Reading substitutions in a nanobody designed against MsrA

The target is peptide methionine sulfoxide reductase MsrA: MNPSQSPSHTPDSRRREVATLGGGCFWCTEAVFNEICGVETVVSGYSGGELANPTYQQVSTGTTGHAEVVQITFNPDQISFRELLDVFFATHDPTTRNRQGADVGPQYRSIILYHTLDQKETAEAVITELNTANLWSAPIVTEVEPFQVFYPAEAYHHDYFKRNPRQPYCQLVIAPKIAKVRKKQGVKLKAV

The starting binder is a nanobody of 119 residues: DVQLVESGGGLVQAGGSLRLSCAASGFTLNDYAMYWGRQAPGKGREWVSGIVVKENYIAYAKSVKGRFTISRDNAKNTLYLQMNNLKPEDTALYYCARIDAYNRFSDYWGQGTQVTVSS

Predicted starting complex, target first:
Amino acid sequence: MNPSQSPSHTPDSRRREVATLGGGCFWCTEAVFNEICGVETVVSGYSGGELANPTYQQVSTGTTGHAEVVQITFNPDQISFRELLDVFFATHDPTTRNRQGADVGPQYRSIILYHTLDQKETAEAVITELNTANLWSAPIVTEVEPFQVFYPAEAYHHDYFKRNPRQPYCQLVIAPKIAKVRKKQGVKLKAV
Amino acid sequence: DVQLVESGGGLVQAGGSLRLSCAASGFTLNDYAMYWGRQAPGKGREWVSGIVVKENYIAYAKSVKGRFTISRDNAKNTLYLQMNNLKPEDTALYYCARIDAYNRFSDYWGQGTQVTVSS
């Protein structure tokens, strides 16, 4: 009897995959993905433009081509890239070019920077499914582009929501998104 | 040219009420996250209450929840703070603010309106 032979995949608690996603302010995106079981690290930064080693101030001009992104290290045996995208699309508006709510500028654009062809294909499939489901009043404009380089944001941006929960932006912009992710079914959340 | 002008402050006895107004010009309130903050003498700024109209979202600081109510009048482009059951510790300069769309460290503030609550 050989029904138990699935030796091609041995569960490995150290297994890691990387995703790079932009869905508006990276304080928001960082806070959202830090709620998710299977997500090991979330690092805020800049990607998708050409300027090397950009500062927050430079990116904030809207002229560098960079998006605010997070780079997520996750265990694909605990949460899949597809499940990460389900969270991603549930927690921002993917239909507004070069903006996310009141945050206006190309640095706030919806973007998926894929690390593998499997990620590209998954992203394109999810976008097609969501457009077919007519969940928004306009089509998804999320960019799906190859990942090239990630520039970590300045240290004072890291874990910003956790360190500044009473700050107005955290209370008015980030907290509602956290509430959304904690109400989402089918996603395992870290303990409060 | 962004401007925020607060009014409605004054001297009031403990337990009393005041309604603050913030007239906004140079932008539309509905497009931004707006909030009231305050600064008591010798203390840092404290977040009080905020509203994000497009998200149907309102939040209050723990110290004022149940006593203060934030609202707006879109036709007048004006933000309000109704303050009930005022306490001496509510004495502060009250200001309204708009979160900056491009630089989250650089909010726009009004000059404020003084609220003084006598014991």

The site on MsrA includes an aromatic pocket formed by Trp27, Tyr56, Tyr108 and Tyr169 around Cys25 and the acidic Glu68. Nearby lie a loop carrying Val104 and a helical stretch presenting Pro168 and Leu172. The starting binder meets the pocket with CDR3, its third variable loop, and covers target Leu172 with CDR1, CDR2 and framework residues. Numbering is sequential along each chain and follows no antibody scheme.

Every structure and outcome here is a model's prediction, not an experimental result. Each candidate is built from and compared with the reference, meaning the best design so far.

The first candidate carries I99Y, replacing a CDR3 isoleucine that rests against target Pro168 and Tyr169. The predicted verdict for binding is severe impairment. The variant has no reliable pose on the target, plausibly because a tyrosine ring is too bulky for the space beside the helix.

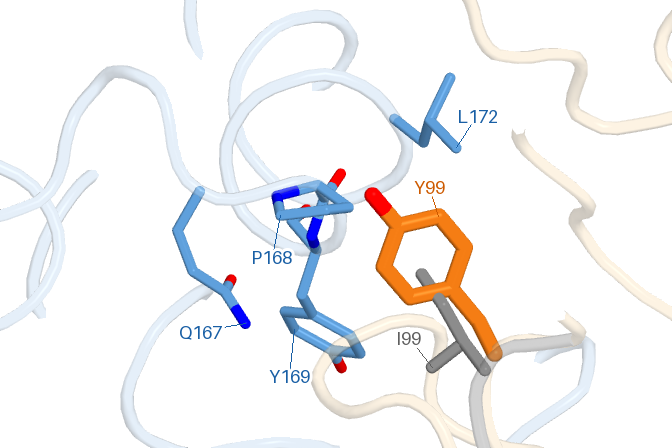
I99Y is overlaid on the reference pose near target Pro168 and Tyr169, with the old side chain gray, the new one orange and target residues blue. Throughout, dashed lines are the polar contacts of just the one model drawn; the text goes by what most predictions agree on, which may be fewer bonds.

A33S/I51V/Y102R/R104G alters all three loops. Binder Ala33 sits against target Leu172, which binder Ile51 only grazes, and binder Tyr102 brushes the pocket's rim. Binder Arg104 lies against target Cys25, Trp27, Tyr56 and Tyr169, forms a salt bridge with Glu68 and hydrogen bonds to Tyr108. Compared with the reference, this candidate shows a large loss of predicted affinity. No dependable pose emerges. Emptying the pocket is the likeliest cause, though the substitutions cannot be separated.

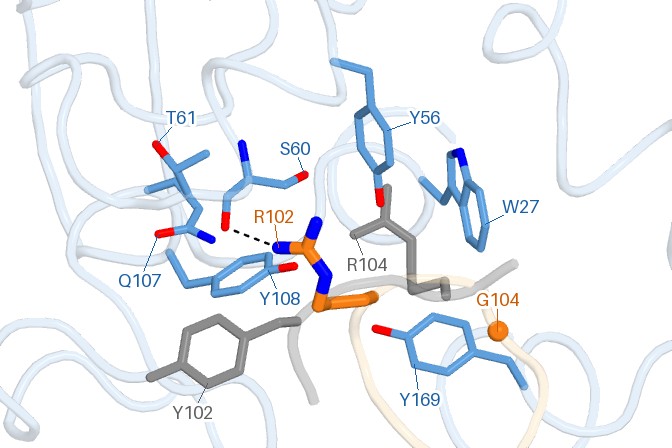
Y102R and R104G are shown with target Trp27, Tyr56, Tyr108 and Tyr169.

Y35F/I51T/Y102R/R104N revisits three of those positions and removes the hydroxyl from CDR1 Tyr35, which contacts target Pro168 and Leu172. The set is predicted to make the nanobody bind worse. Its placement is again uncertain. Asparagine lacks arginine's reach and charge, which may matter, but the other substitutions could contribute.

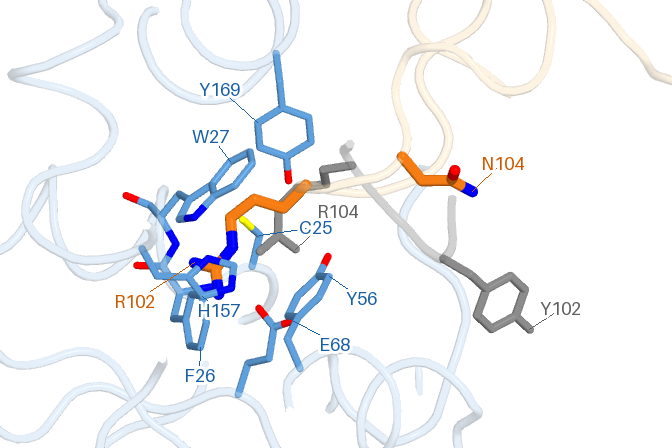
Y102R and R104N are overlaid on the reference pose near target Cys25, Trp27 and Glu68.

N103I replaces a CDR3 asparagine that lightly touches target Tyr56. Introducing it lowers the computed affinity. Without a trustworthy pose, contacts cannot explain the loss, although the position may prefer a polar side chain.

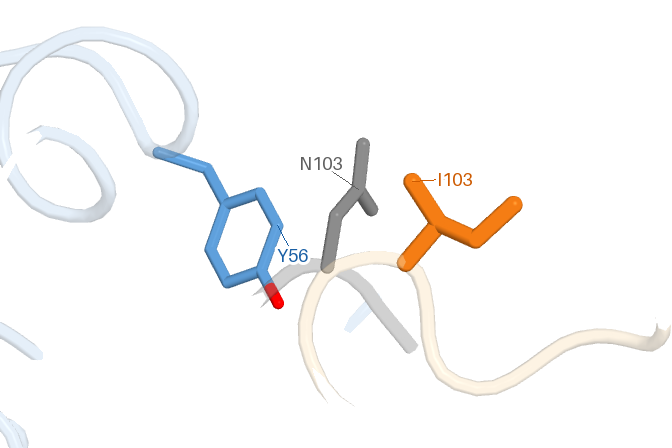
N103I is shown beside target Tyr56.

A59V enlarges a CDR2 alanine at the fringe of target Gln171 and Leu172. The modelled interface afterward is less stable, so the starting design remains the reference. The variant cannot be placed with confidence. Crowding by the branched valine is possible, but such marginal contacts offer little evidence.

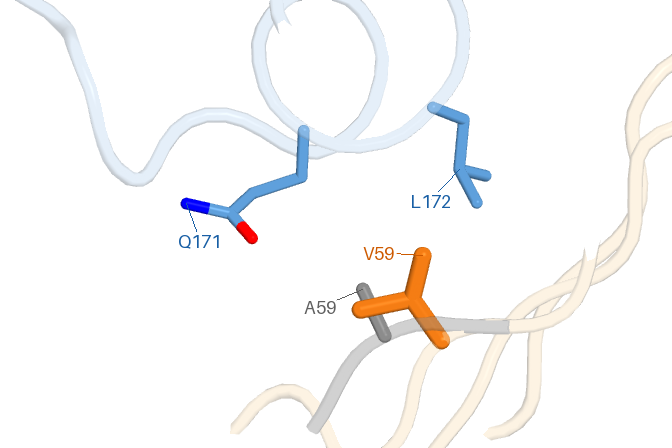
A59V is shown with target Gln171 and Leu172.

F105L changes the CDR3 phenylalanine lying against target Trp27, Tyr56, Tyr156 and His157. The predicted verdict is improvement, and this candidate becomes the reference. Leucine keeps those contacts except His157, while the backbone of binder Tyr102 gains a hydrogen bond to target Gln107. A smaller hydrophobic side chain may let the loop settle more favorably.

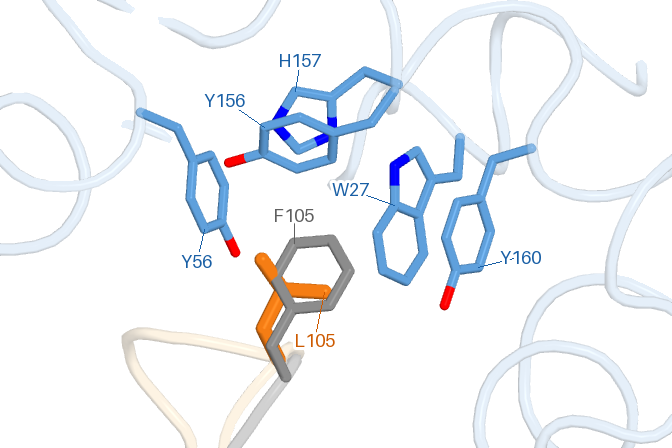
F105L is shown among target Trp27, Tyr56, Tyr156 and His157.

N103D puts a negative charge at binder position 103, where asparagine now leans on target Ser60. Compared with the reference, the candidate shows a large gain in predicted affinity, and the substitution is carried forward with F105L. Aspartate retains the Ser60 contact and both touches and hydrogen bonds to target Tyr56. Elsewhere, binder Tyr57 loses its bond to the backbone of target Gln171, and binder Ile99 loses contact with target Pro168. A carboxylate is a strong hydrogen bond acceptor, and its fit at this polar rim apparently outweighs those losses.

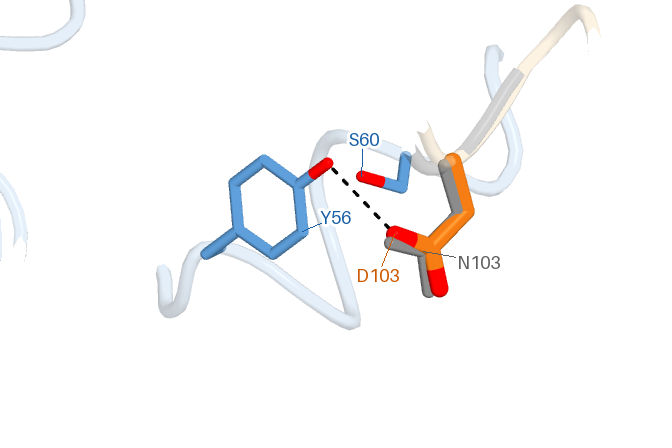
N103D is shown with target Tyr56 and Ser60.

Next comes A33I/V52R/A101P/D107H. In the reference, binder Ala33 only skims target Ala102 and Leu172, and binder Val52 rests on that leucine. Binder Ala101 contacts target Val104 and shares a backbone hydrogen bond with it, while binder Asp107 has no lasting partner on the target. The set is predicted to make the nanobody bind better, and all four substitutions enter the reference.

Binder Ile33 now reaches target Ala102, Tyr169 and Leu172, and binder Arg52 adds a hydrogen bond to the backbone of that leucine. Binder Pro101 preserves alanine's interactions, and His107 remains unengaged. An unfavorable approach between binder Lys54 and target Arg99, both positive, also disappears. Fuller packing, a stiffer CDR3 and less repulsion could each help, but no single substitution can take the credit.

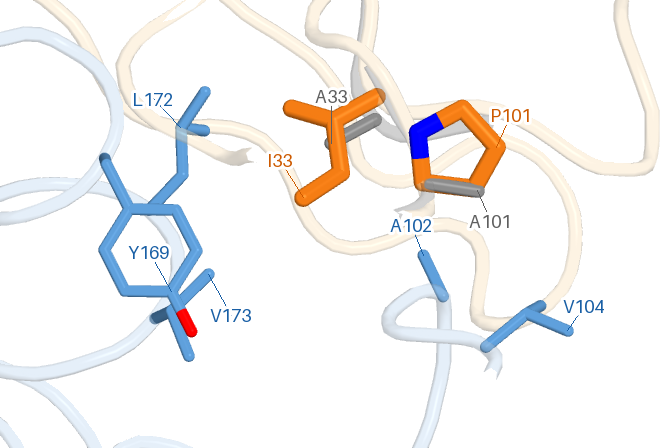
A101P and A33I are shown with target Ala102, Val104, Tyr169 and Leu172.

G50L adds a side chain to a CDR2 glycine that just reaches target Leu172. Introducing it sharply lowers the predicted affinity. No convincing pose remains, which suggests that the glycine leaves room needed by the target helix or by neighboring binder residues.

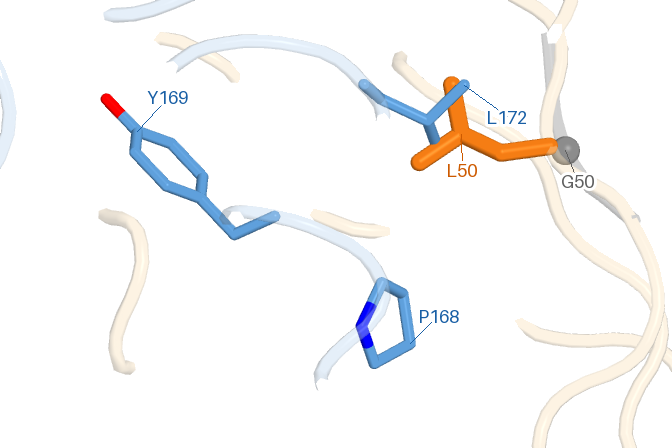
G50L is overlaid on the reference pose near target Pro168, Tyr169 and Leu172.

D103P removes the binder aspartate, which in this reference hydrogen bonds to target Tyr56 and Gln57 and rests against Tyr56 and Ser60. The modelled interface becomes far less stable. Proline touches target Tyr56, Ser60 and Tyr108 but makes neither bond. Binder Ile33 loses target Ala102 and Tyr169, and binder Ile99 trades Tyr169 for Pro168. The missing polar group and a constrained backbone probably both contribute.

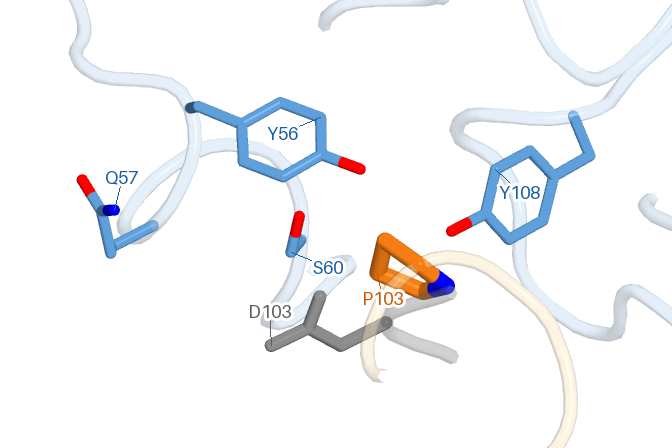
D103P is shown with target Tyr56, Gln57, Ser60 and Tyr108.

D31V/P101N/Y102L/R104F changes CDR1 Asp31, which grazes target Ala102, along with much of CDR3. Binder Pro101 pairs with target Val104, and binder Arg104 fills the pocket. Binder Tyr102 covers target Val104 and Gly105 while its backbone bonds to Gln107 and Tyr108. The predicted verdict is severe impairment. The backbone bonds at binder positions 101 and 102 survive, and phenylalanine still occupies the pocket. However, the salt bridge to target Glu68 and arginine's hydrogen bonds are gone, and binder Asp103 loses its packing against target Tyr56 and Ser60. Hydrophobic filling seems a poor replacement for the charged group, although R104F is not tested alone.

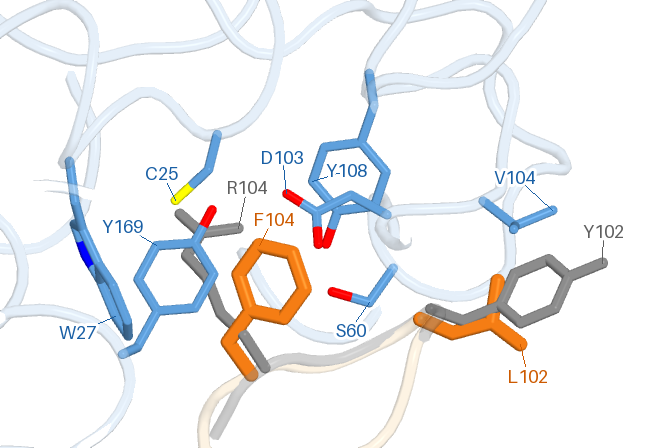
R104F and Y102L are shown with target Cys25, Trp27, Val104, Tyr108 and Tyr169.

Y102V removes only the binder ring that covers target Val104 and Gly105. Compared with the reference, the candidate shows essentially no change in predicted affinity, and it is not adopted. The ring's contacts vanish, as does the contact of binder Asp103 with target Ser60, but the backbone bonds to target Gln107 and Tyr108 persist. This position appears to work mainly through its backbone.

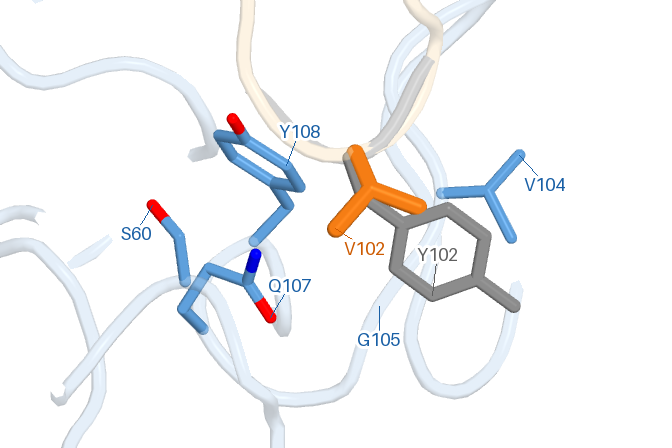
Y102V is shown with target Val104, Gly105, Gln107 and Tyr108.

R52V/I99L/P101V/D103N alters the binder's contacts with target Leu172, Tyr169, Val104 and the Tyr56 rim, respectively. The set is predicted to make the nanobody bind worse. Binder Leu99 and Val101 keep their predecessors' contacts. Binder Val52 lacks the bond to the backbone of target Leu172, and binder Ile33 slips off that leucine. Binder Asn103 bonds to target Tyr56 but no longer to Gln57. Given the earlier effect of N103D alone, losing the aspartate is a reasonable suspect.

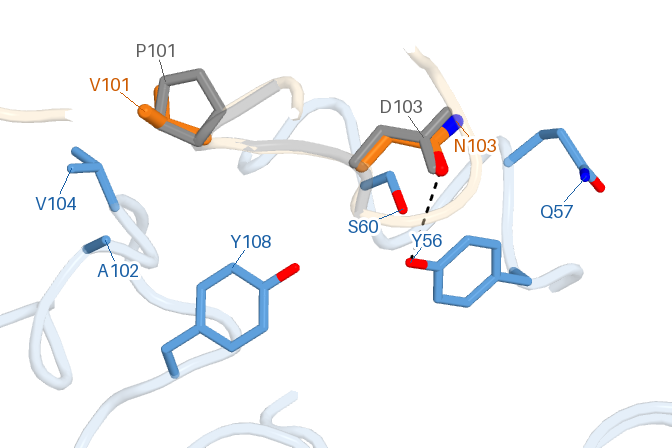
D103N and P101V are shown with target Tyr56, Gln57, Ser60 and Val104.

Y102R swaps the binder tyrosine over target Val104 and Gly105 for a long, charged residue. Introducing it keeps the computed affinity about the same, and the reference stands. Again the side chain's packing goes while the backbone bonds stay. This tolerance suggests that Y102R was not the main problem in the early combinations, although they were built on a different reference.

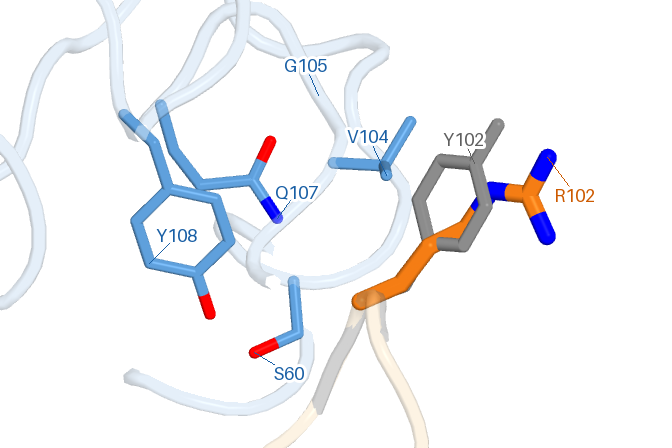
Y102R is shown with target Val104, Gly105, Gln107 and Tyr108.

I33V/R52V/N56D/P101A trims binder Ile33, which spans target Ala102, Tyr169 and Leu172. It also restores the binder's original residues facing target Leu172 and Val104, and changes CDR2 Asn56, which has no persistent target contact. The modelled interface is about as stable as before, so the reference is kept. Both new valines contact only target Leu172, binder Ala101 retains the backbone bond to target Val104, and binder Lys54 again approaches target Arg99. The contacts do not explain why this costs so little. N56D might compensate, and the result cautions against treating binder Ile33, Arg52 or Pro101 as essential.

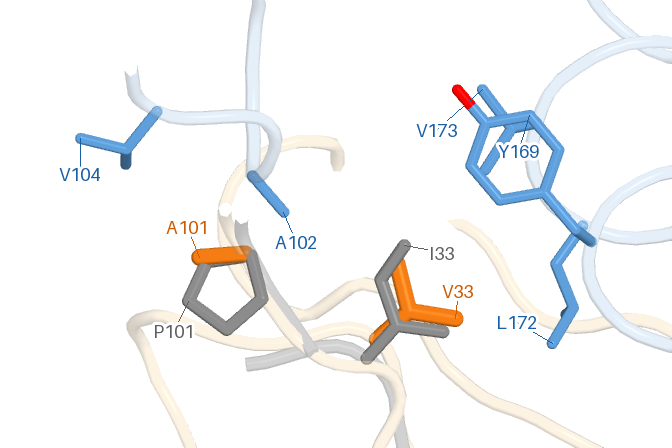
P101A and I33V are shown with target Ala102, Val104, Tyr169 and Leu172.

The best design overall carries A33I/V52R/A101P/N103D/F105L/D107H. It has a confidently modelled interface and is predicted to bind far better than the starting nanobody.

Its sequence is: DVQLVESGGGLVQAGGSLRLSCAASGFTLNDYIMYWGRQAPGKGREWVSGIRVKENYIAYAKSVKGRFTISRDNAKNTLYLQMNNLKPEDTALYYCARIDPYDRLSHYWGQGTQVTVSS

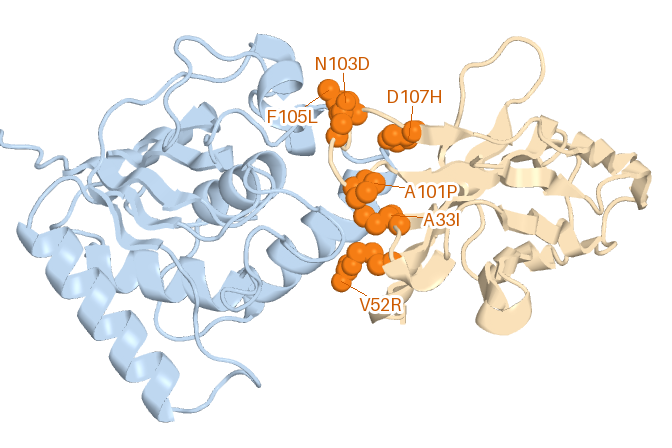
The final complex shows the target in pale blue and the binder in pale orange, with side chains that differ from the start as orange spheres.

Against MsrA, the predictions favor an interface anchored by CDR3. The clearest single gains come from aspartate at binder position 103, bonding to target Tyr56 and Gln57, and leucine at 105, against target Trp27, Tyr56 and Tyr156. Arginine at 104 appears to suit the aromatic pocket and its Glu68, since every candidate lacking it fares worse, though each has other substitutions too. Binder positions 101 and 102 hold the target loop through backbone bonds and accept varied side chains.

Around target Pro168, Tyr169 and Leu172, the predictions favor a largely hydrophobic surface, supplied by binder Tyr35, Trp47 and Tyr57, modest aliphatic residues at 33 and 99, and arginine or valine at 52. They argue against added bulk at binder positions 50 and 59, tyrosine at 99, nonpolar residues at 103, and giving up the positive charge at 104.